The target is 5-formyltetrahydrofolate cyclo-ligase from Lactobacillaceae.

Target sequence: MNENKKLVRKQFISRIQNLVPEDKLRQEATLVTKLTQQKAWQMAKVIAVTMSQGFELNTMSLIKAAQAASKVVVIPRTLPKRQMEFVELNSATKFEKSAFGIQEPVNGQVYLPTDIDLIIVPGVAFTPNGHRLGFGGGYYDRYLARYKGQTISLALSAQVADEEAWPHESFDIDVQQVLTCLDK

Starting minibinder sequence: MLNLYEIYLIVMIYVDFEGEDFDEAERFLQEQAEKAKNAGDEELYEELQKMLAGLAKMREEDEEN

Modelled complex:
């Protein structure tokens, strides 16, 4: 059962890694442009987003676009028992490596779920209807269960999946909108 | 050769909350650490040892009530 999701995650990670760099850059630019056209983005004063690494969709231009529009950007840090919280990203932010080697903020104002207008939700794969396959840690599923604001995911072509690509469980939290490069 | 973040993401797949397999995650990490050692990548090797310790701590936390 859960072997199917693990296999699908590995398959989609491989698909992302196999994207031609030029195509990935073009798609990232397109997705950021589409995001800034959304009402949820335009109305948001506080936006939660990851600081991407490696082969993931690069979030740096999205972060810069938010800051240029005078929005508050909050970024995640992990807590024990697969919890997480979001703290403000600004020029005073300091980072330290977690036990898992991930750079995490160690200072800054914590924003509660009710303070965050829009979360850009990461994942391995997405369906056009809003199903999300996460990386497995359960951090966003737990956080989103107590979050009532807007959610948007940005999907590279390699991350777009058919609706039945993996089993959808009742505890899996969908995103409200998935942006892709394929539609008009 | 996987980098540290790629290895981290794969570890998270193994310890999926719905079907945690800490033994598989540990085995994978040990394999990656051996590869780093054989390649002479001392920095990656040291980071993977830290990740093994973090994995053990995560296992302990998940087993607490």
């Amino acid at each position: 059962m859960n072997e199917n999701k693990k296999l699908v995650r590995k398959q989609f990670i491989s698909r992302i890694q196999n994207l031609v760099p030029e195509d990935k850059l073009r798609q990232e630019a397109t997705l950021v442009t589409k995001l800034t056209q959304q009402k949820a983005w335009q109305m948001a004063k506080v936006i939660a987003v990851t600081m991407s690494q490696g082969f993931e969709l690069n979030t740096m231009s999205l972060i810069k676009a938010a800051q240029a529009a005078s929005k508050v950007v909050v970024i995640p840090r992990t807590l024990p028992k697969r919890q997480m919280e979001f703290v403000e990203l600004n020029s005073a932010t300091k980072f330290e490596k977690s036990a898992f080697g991930i750079q995490e903020p160690v200072n800054g104002q914590v924003y509660l779920p009710t303070d965050i207008d829009l979360i850009i939700v990461p994942g391995v794969a997405f369906t056009p209807n809003g199903h999300r396959l996460g990386f497995g840690g359960g951090y966003y599923d737990r956080y989103l269960a107590r979050y009532k604001g807007q959610t948007i995911s940005l999907a590279l072509s390699a991350q777009v999946a058919d609706e039945e690509a993996w089993p959808h469980e009742s505890f899996d939290i969908d995103v409200q909108q998935v942006l892709t490069c394929l539609d008009k | 050769m996987l980098n540290l973040y790629e290895i981290y993401l794969i570890v998270m797949i193994y310890v999926d909350f719905e079907g945690e397999d800490f033994d598989e995650a540990e085995r994978f990490l040990q394999e990656q650490a051996e590869k780093a050692k054989n390649a002479g990548d001392e920095e990656l090797y040291e980071e993977l040892q830290k990740m093994l310790a973090g994995l053990a701590k995560m296992r302990e936390e998940d087993e607490e009530n």

All the structures and outcomes below are computed predictions, and none has been checked by experiment.

## Variant 1: E6N and E61M

In the starting design, our first baseline, binder E6 in helix 1 hydrogen-bonds to target Q17. Binder E61 in helix 3 lies against target P80 and hydrogen-bonds to the backbone of K81. Changing both gives a large predicted loss, and the variant cannot be placed reliably on the target. Asparagine has a shorter reach than glutamate, and methionine is a poor hydrogen-bond partner, so either edit could be responsible. Neither is kept.

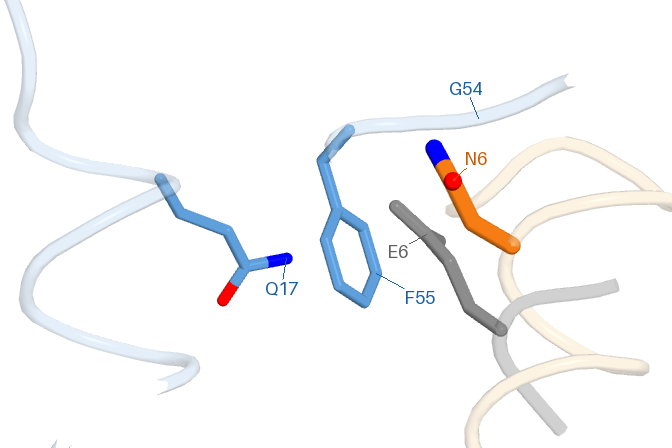
E6N near target Q17, G54 and F55, with the old side chain in gray, the new one in orange and target residues in blue. Throughout, dashed lines are the polar contacts of just the one model drawn; the text follows the consensus of the predictions, so the two can differ.

## Variant 2: Y5R and E64D

Binder Y5, in helix 1, packs against target Q53, E56 and I102 and hydrogen-bonds to E56, while E64 only grazes target K81. Predicted affinity is lower, so the baseline stands. R5 forms a salt bridge with E56 but loses the tyrosine's packing, and D64 remains marginal. A charge pair is probably poor compensation for an aromatic ring here, though the edits are not separated.

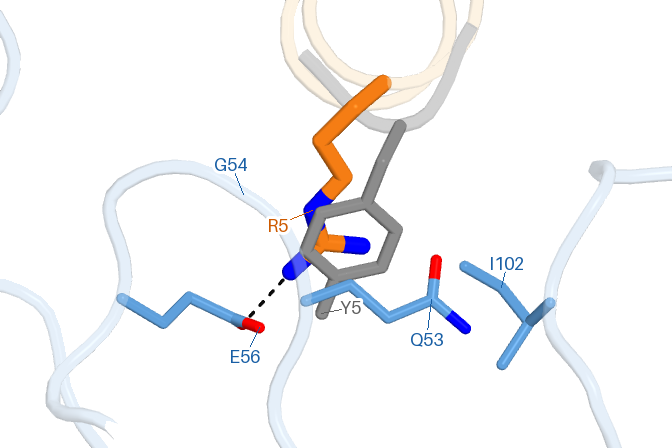
Y5R beside target Q53, G54, E56 and I102.

## Variant 3: E20Q and G54S

The binder's loop residue E20 makes a salt bridge with target R82, and its G54, in helix 3, sits just within reach of target A99 and F100. The pair brings a predicted loss and is dropped. Q20 hardly meets R82, whereas S54 packs against A99 and F100 and hydrogen-bonds to the A99 backbone. Binder I13 and Y14 pick up packing, but E61 leaves target P80. With contacts moving both ways, the cause is unclear.

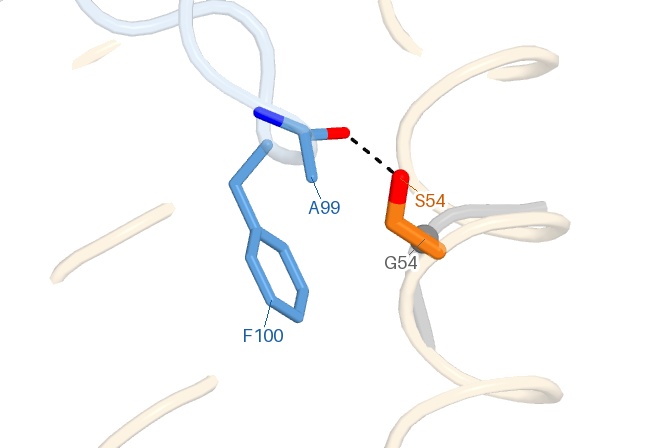
G54S next to target A99 and F100.

## Variant 4: D16H, E61A and E64R

Binder D16, in the loop after helix 1, pairs with target R9 and rests on G136. E61 holds target P80 and K81, and E64 brushes K81. Predicted affinity falls sharply, with no dependable pose, and the edits are discarded. All three remove negative charge next to basic target residues, which plausibly explains the fall.

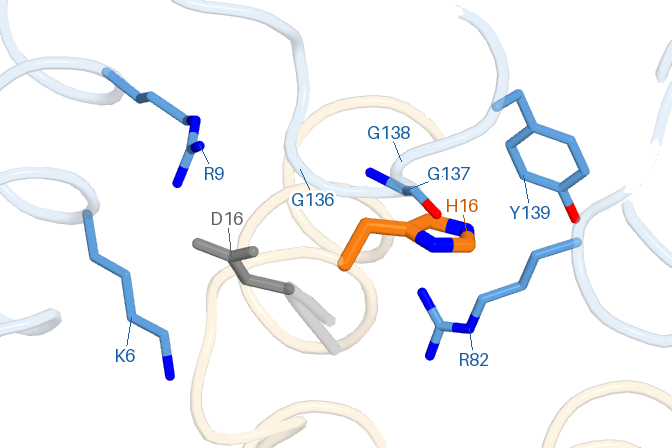
D16H laid onto the baseline's pose, near target K6, R9, R82 and G136 to Y139.

## Variant 5: E6I, G19T and D62W

Binder E6 hydrogen-bonds to target Q17, the backbone of loop residue G19 to target K6, and D62 in helix 3 is salt-bridged to target R82. The result is a predicted loss, leaving the baseline unchanged. I6 packs on Q17 and F55, and T19 touches N2 and hydrogen-bonds to K6, but W62 finds no lasting partner. Binder E47 also loses its salt bridge to target K97, and E61 its hydrogen bond to K81. The weakened polar anchoring of helix 3 may outweigh the new packing.

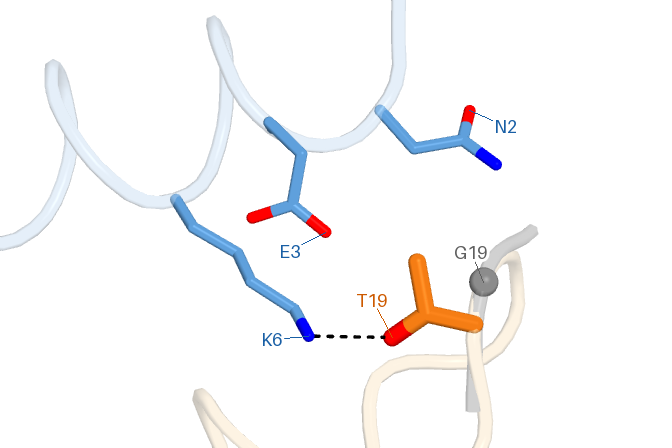
G19T beside target N2, E3 and K6.

## Variant 6: L4D, Y5W, E18W and E64D

Binder L4 skims target G101, Y5 lies against Q53, E56 and I102, and E64 is at the edge of K81. The binder's E18, in the loop, pairs with target K5 and packs on F171, close to the like-charged D172. Predicted affinity is much lower, no convincing complex emerges, and nothing is kept. Tryptophan may be too bulky at either site, and at position 18 it also removes a salt bridge.

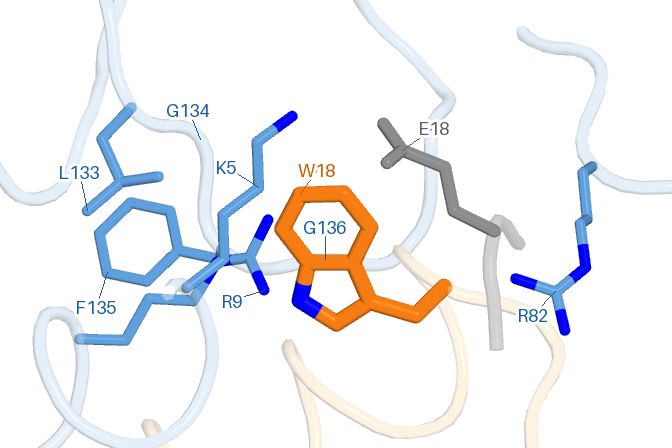
E18W laid onto the baseline's pose, near target K5, R9, R82 and L133 to G136.

## Variant 7: Y5N, Y8Q, L9Q and D62N

Along binder helix 1, Y5 and Y8 share target I102, Y8 also covers F100, and L9 sits on F55 and F135. Binder D62 pairs with target R82. These edits cause a large predicted loss and are rejected. The pose becomes uncertain, as one might expect when amides, which are costly to bury, replace much of a hydrophobic face.

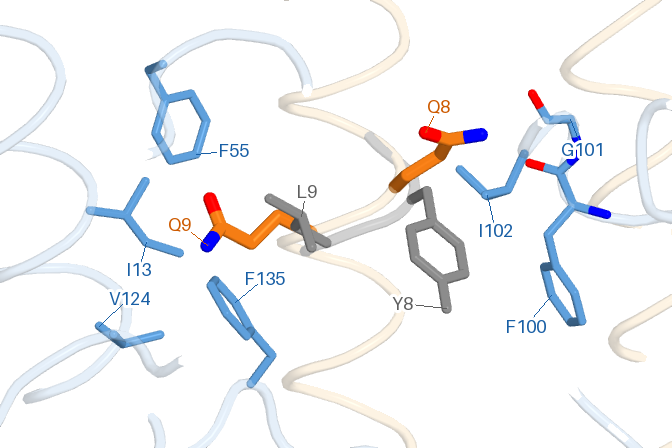
L9Q and Y8Q laid onto the baseline's pose, near target F55, F100, I102 and F135.

## Variant 8: Y8L, L9M, I13V and D62Q

Binder Y8 and L9 cover the target's hydrophobic patch around F100 and F135, binder I13 leans on target K6 and R9, and D62 pairs with R82. Predicted affinity drops steeply, with no trustworthy placement, so the baseline stays. The helix 1 replacements are all nonpolar, which suggests that size and shape matter as well as hydrophobicity. The loss of charge at position 62 may contribute too.

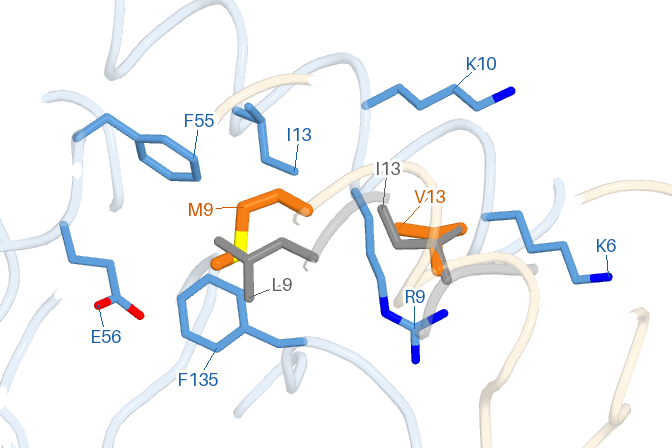
I13V and L9M near target K6, R9, F55 and F135.

## Variant 9: D16L, E18K and L55I

Binder D16 and E18 form salt bridges with R9 and K5, on the target's first helix. Binder L55, in helix 3, makes only glancing contact with target F100. The variant shows a large predicted loss and is set aside, its pose unresolved. Removing one acid and turning the other into a lysine probably makes the loop a poor match for that basic helix.

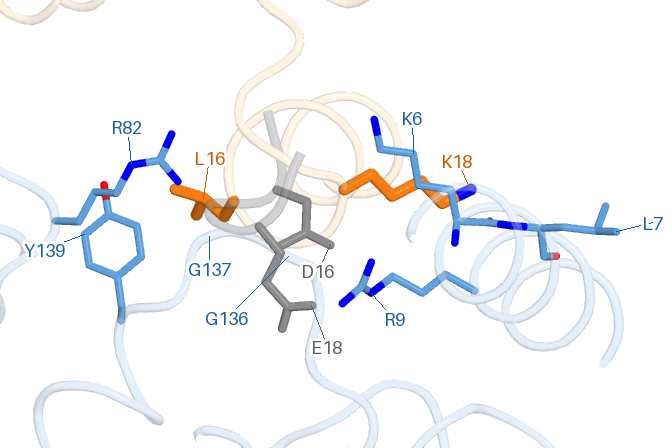
E18K and D16L laid onto the baseline's pose, near target K6, R9, R82 and G136.

## Variant 10: Y14L and G19D

Binder Y14, late in helix 1, scarcely reaches target K6, while G19 hydrogen-bonds to that lysine through its backbone. Here there is a predicted gain, and both edits enter the baseline. L14 makes a backbone hydrogen bond to K6. D19 keeps the glycine's bond and adds packing and a salt bridge with K6, despite lying near the acidic target E3. Better engagement of K6 is the likely reason, and both edits take part in it.

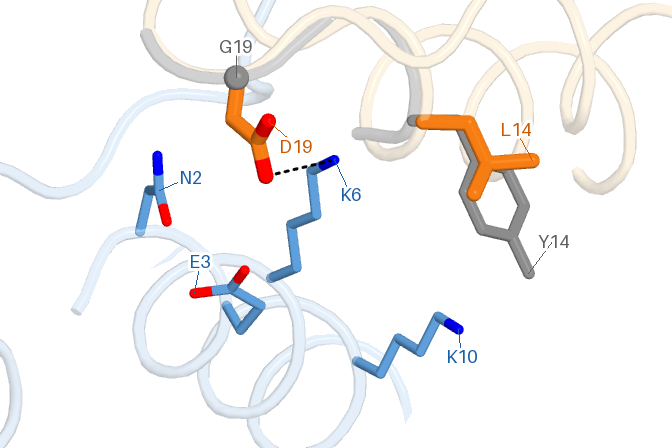
G19D and Y14L near target N2, E3, K6 and K10.

## Variant 11: E18D and M58L

In the new baseline, binder E18 pairs with target K5 near D172, and M58 in helix 3 packs on target F100. Predicted affinity is lower, and the pair is not adopted. D18 keeps the salt bridge and touches F171, and L58 contacts R82 as well as F100. Binder M12 and F17 gain contacts, but helix 1 loses those from Y5 to target F55, E6 to Q17 and I13 to K6. A small shift of that helix could account for the result.

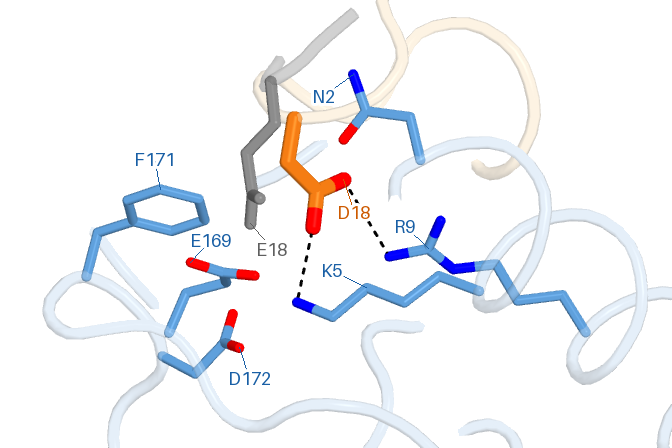
E18D near target K5, R9, F171 and D172.

## Variant 12: L9K and D62W

Binder L9 nestles against target F55 and F135, and D62 is paired with target R82. A large predicted loss follows, without a reliable pose, and the baseline is retained. D62W still allowed a pose in variant 5, so suspicion falls mainly on L9K, which would put a charge against two phenylalanines.

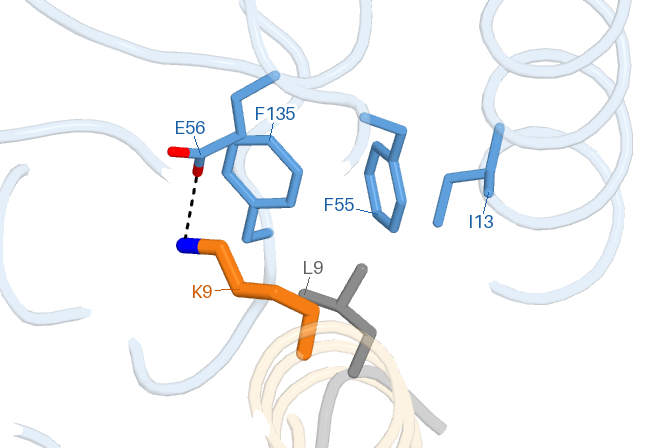
L9K near target I13, F55, E56 and F135.

## Variant 13: D16E and K50G

Binder D16 is salt-bridged to target R9, and K50 in helix 3 lightly touches target A99. Predicted affinity is far lower, so neither edit survives. Yet E16 keeps the salt bridge and packs on G136, G50 stays near A99, and binder M58 gains target Y139. The contacts do not explain the loss. Glycine may destabilize helix 3, or the longer acid may strain the loop.

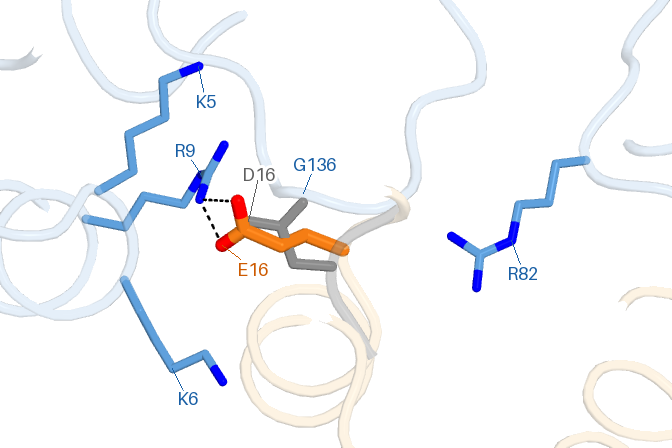
D16E near target K5, K6, R9, R82 and G136.

## Variant 14: F17P, E18D and Q30K

Binder loop residue F17 packs on target R82 and G138 and makes a backbone hydrogen bond with G136. E18 pairs with target K5, and Q30 in helix 2 has no regular contact with the target. Together they give a predicted gain and become part of the baseline.

Proline has no backbone NH and the G136 bond goes, but P17 packs on R82, G137 and G138. D18 holds K5 and touches F171, while K30 stays off the interface. Binder M12 gains packing on target G136 and a backbone bond with G137, and M58 reaches R82. Proline may stiffen the loop in a suitable shape. Since E18D also appeared in variant 11, it is evidently no guarantee of a predicted gain.

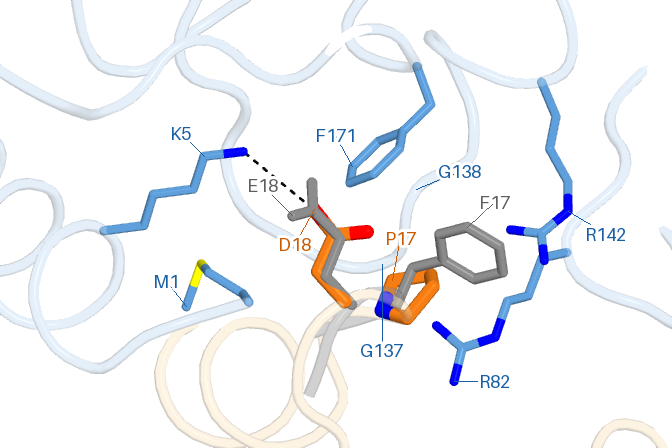
F17P and E18D near target K5, R82, G137, G138, R142 and F171.

## Variant 15: L48I, L55V and M58L

All three edits lie in binder helix 3, where L48 has no stable target contact, L55 grazes target F100, and M58 packs on R82 and F100. The predicted loss is large, the pose is uncertain, and the baseline holds. Both variants carrying M58L have fared worse, hinting that the flexible methionine fits better. The β-branched isoleucine and valine could also disturb the helix.

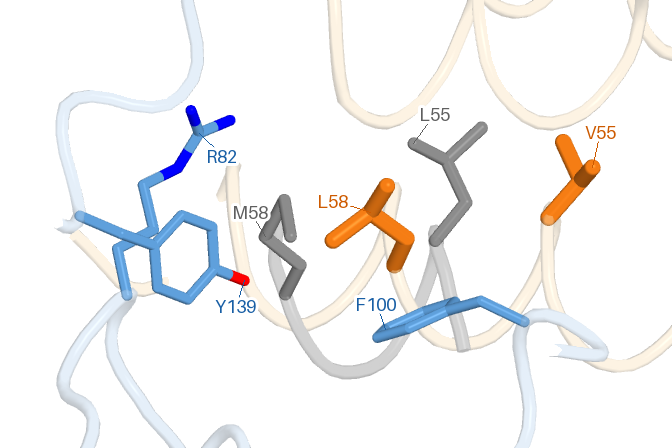
M58L and L55V near target R82, F100 and Y139.

## Variant 16: E47D and L55V

Binder E47, in helix 3, forms a salt bridge with target K97, and L55 lies at the margin of F100. Predicted affinity is essentially unchanged, so the baseline is not replaced. D47 keeps the salt bridge and V55 packs on F100. Binder E43 now also pairs with K97 and L4 settles on target G101, while M12 loses its packing on G136. These changes seem to cancel, and L55V alone is unlikely to explain variant 15.

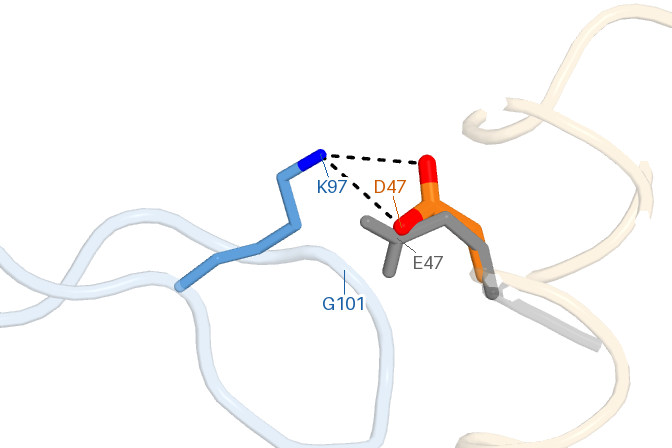
E47D beside target K97 and G101.

## Variant 17: I10D, E20P, E47D and L55V

The previous pair, facing target K97 and F100, returns with two more edits. Binder I10 in helix 1 has no persistent target contact, and E20 is salt-bridged to target R82. Predicted affinity is higher, and all four are carried forward.

The contacts around K97, F100 and G101 match variant 16. Neither D10 nor P20 engages the target steadily, binder M12 loses target G136 and G137, and D19 stops packing on K6. The comparison with variant 16 points to I10D, E20P or both, although the contacts do not show why. Proline may further order the loop, or the added acid may suit the basic surface nearby.

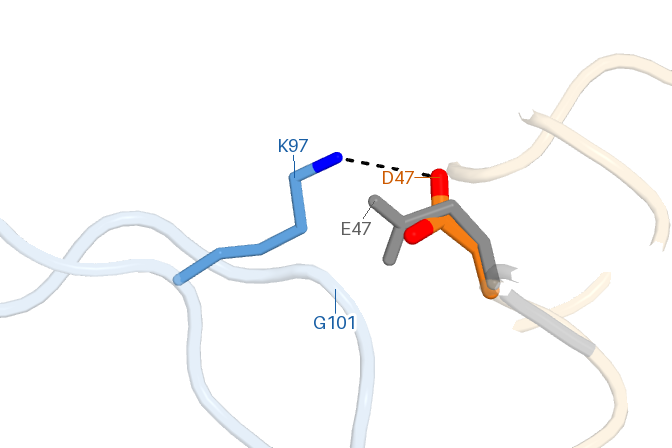
E47D with target K97 and G101.

## Variant 18: Y8E, V15W, E43A and M58N

Binder Y8 packs on target F100 and I102, the backbone of V15 hydrogen-bonds to R82, E43 pairs with K97, and M58 lies on R82 and F100. This set produces a large predicted loss, with no credible pose, and is dropped. Polar residues at positions 8 and 58 probably strip F100 of hydrophobic cover, though the bulky tryptophan and the missing acid may add to the damage.

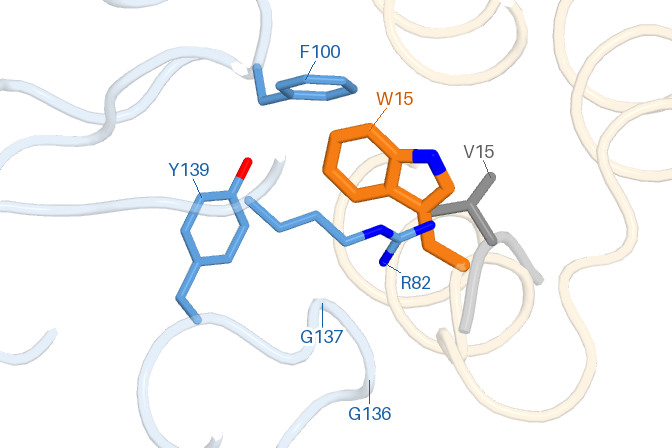
V15W near target R82, F100, G136, G137 and Y139.

## The final design

The best design is variant 17, which carries I10D, Y14L, F17P, E18D, G19D, E20P, Q30K, E47D and L55V. Its predicted affinity is much higher than the starting design's, and its interface is modelled with confidence.

Final sequence: MLNLYEIYLDVMILVDPDDPDFDEAERFLKEQAEKAKNAGDEELYEDLQKMLAGVAKMREEDEEN

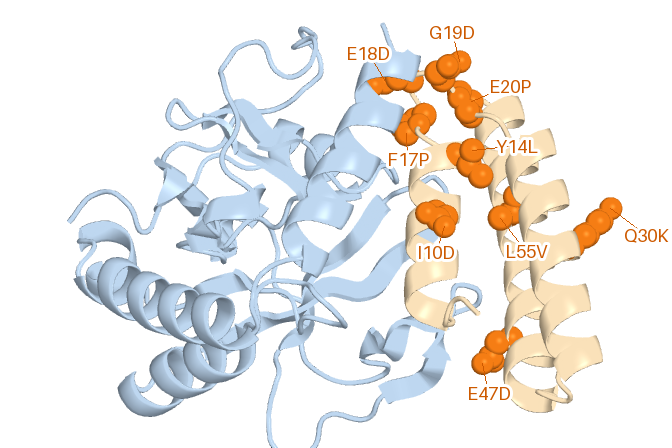
The final complex, with the target in pale blue, the binder in pale orange and side chains that differ from the start as orange spheres.

## What this target wants

The predictions favor a closely fitting hydrophobic face on binder helix 1. Aromatic Y5 and Y8 cover target I102, with Y5 also hydrogen-bonding to E56, L9 meets F55 and F135, and I13 rests on K6 and R9. Target F100 is surrounded by binder Y8, M12, M51, V55 and M58.

Around that core, they favor acids facing the target's basic residues: binder D16 with R9, D18 with K5, E43 and D47 with K97, and D62 with R82, while E61 holds the K81 backbone. The binder loop accommodates prolines at 17 and 20, and the salt bridge from position 20 is dispensable. Binder D19 remains, though it finally just packs on target N2.

The predictions argue against polar or charged residues at binder positions 5, 8 and 9, against removing the acids at 16, 18, 61 and 62, and against replacing M58. Even conservative swaps in the core look risky. Because every variant combined edits, these preferences are firmer as a pattern than at any single position.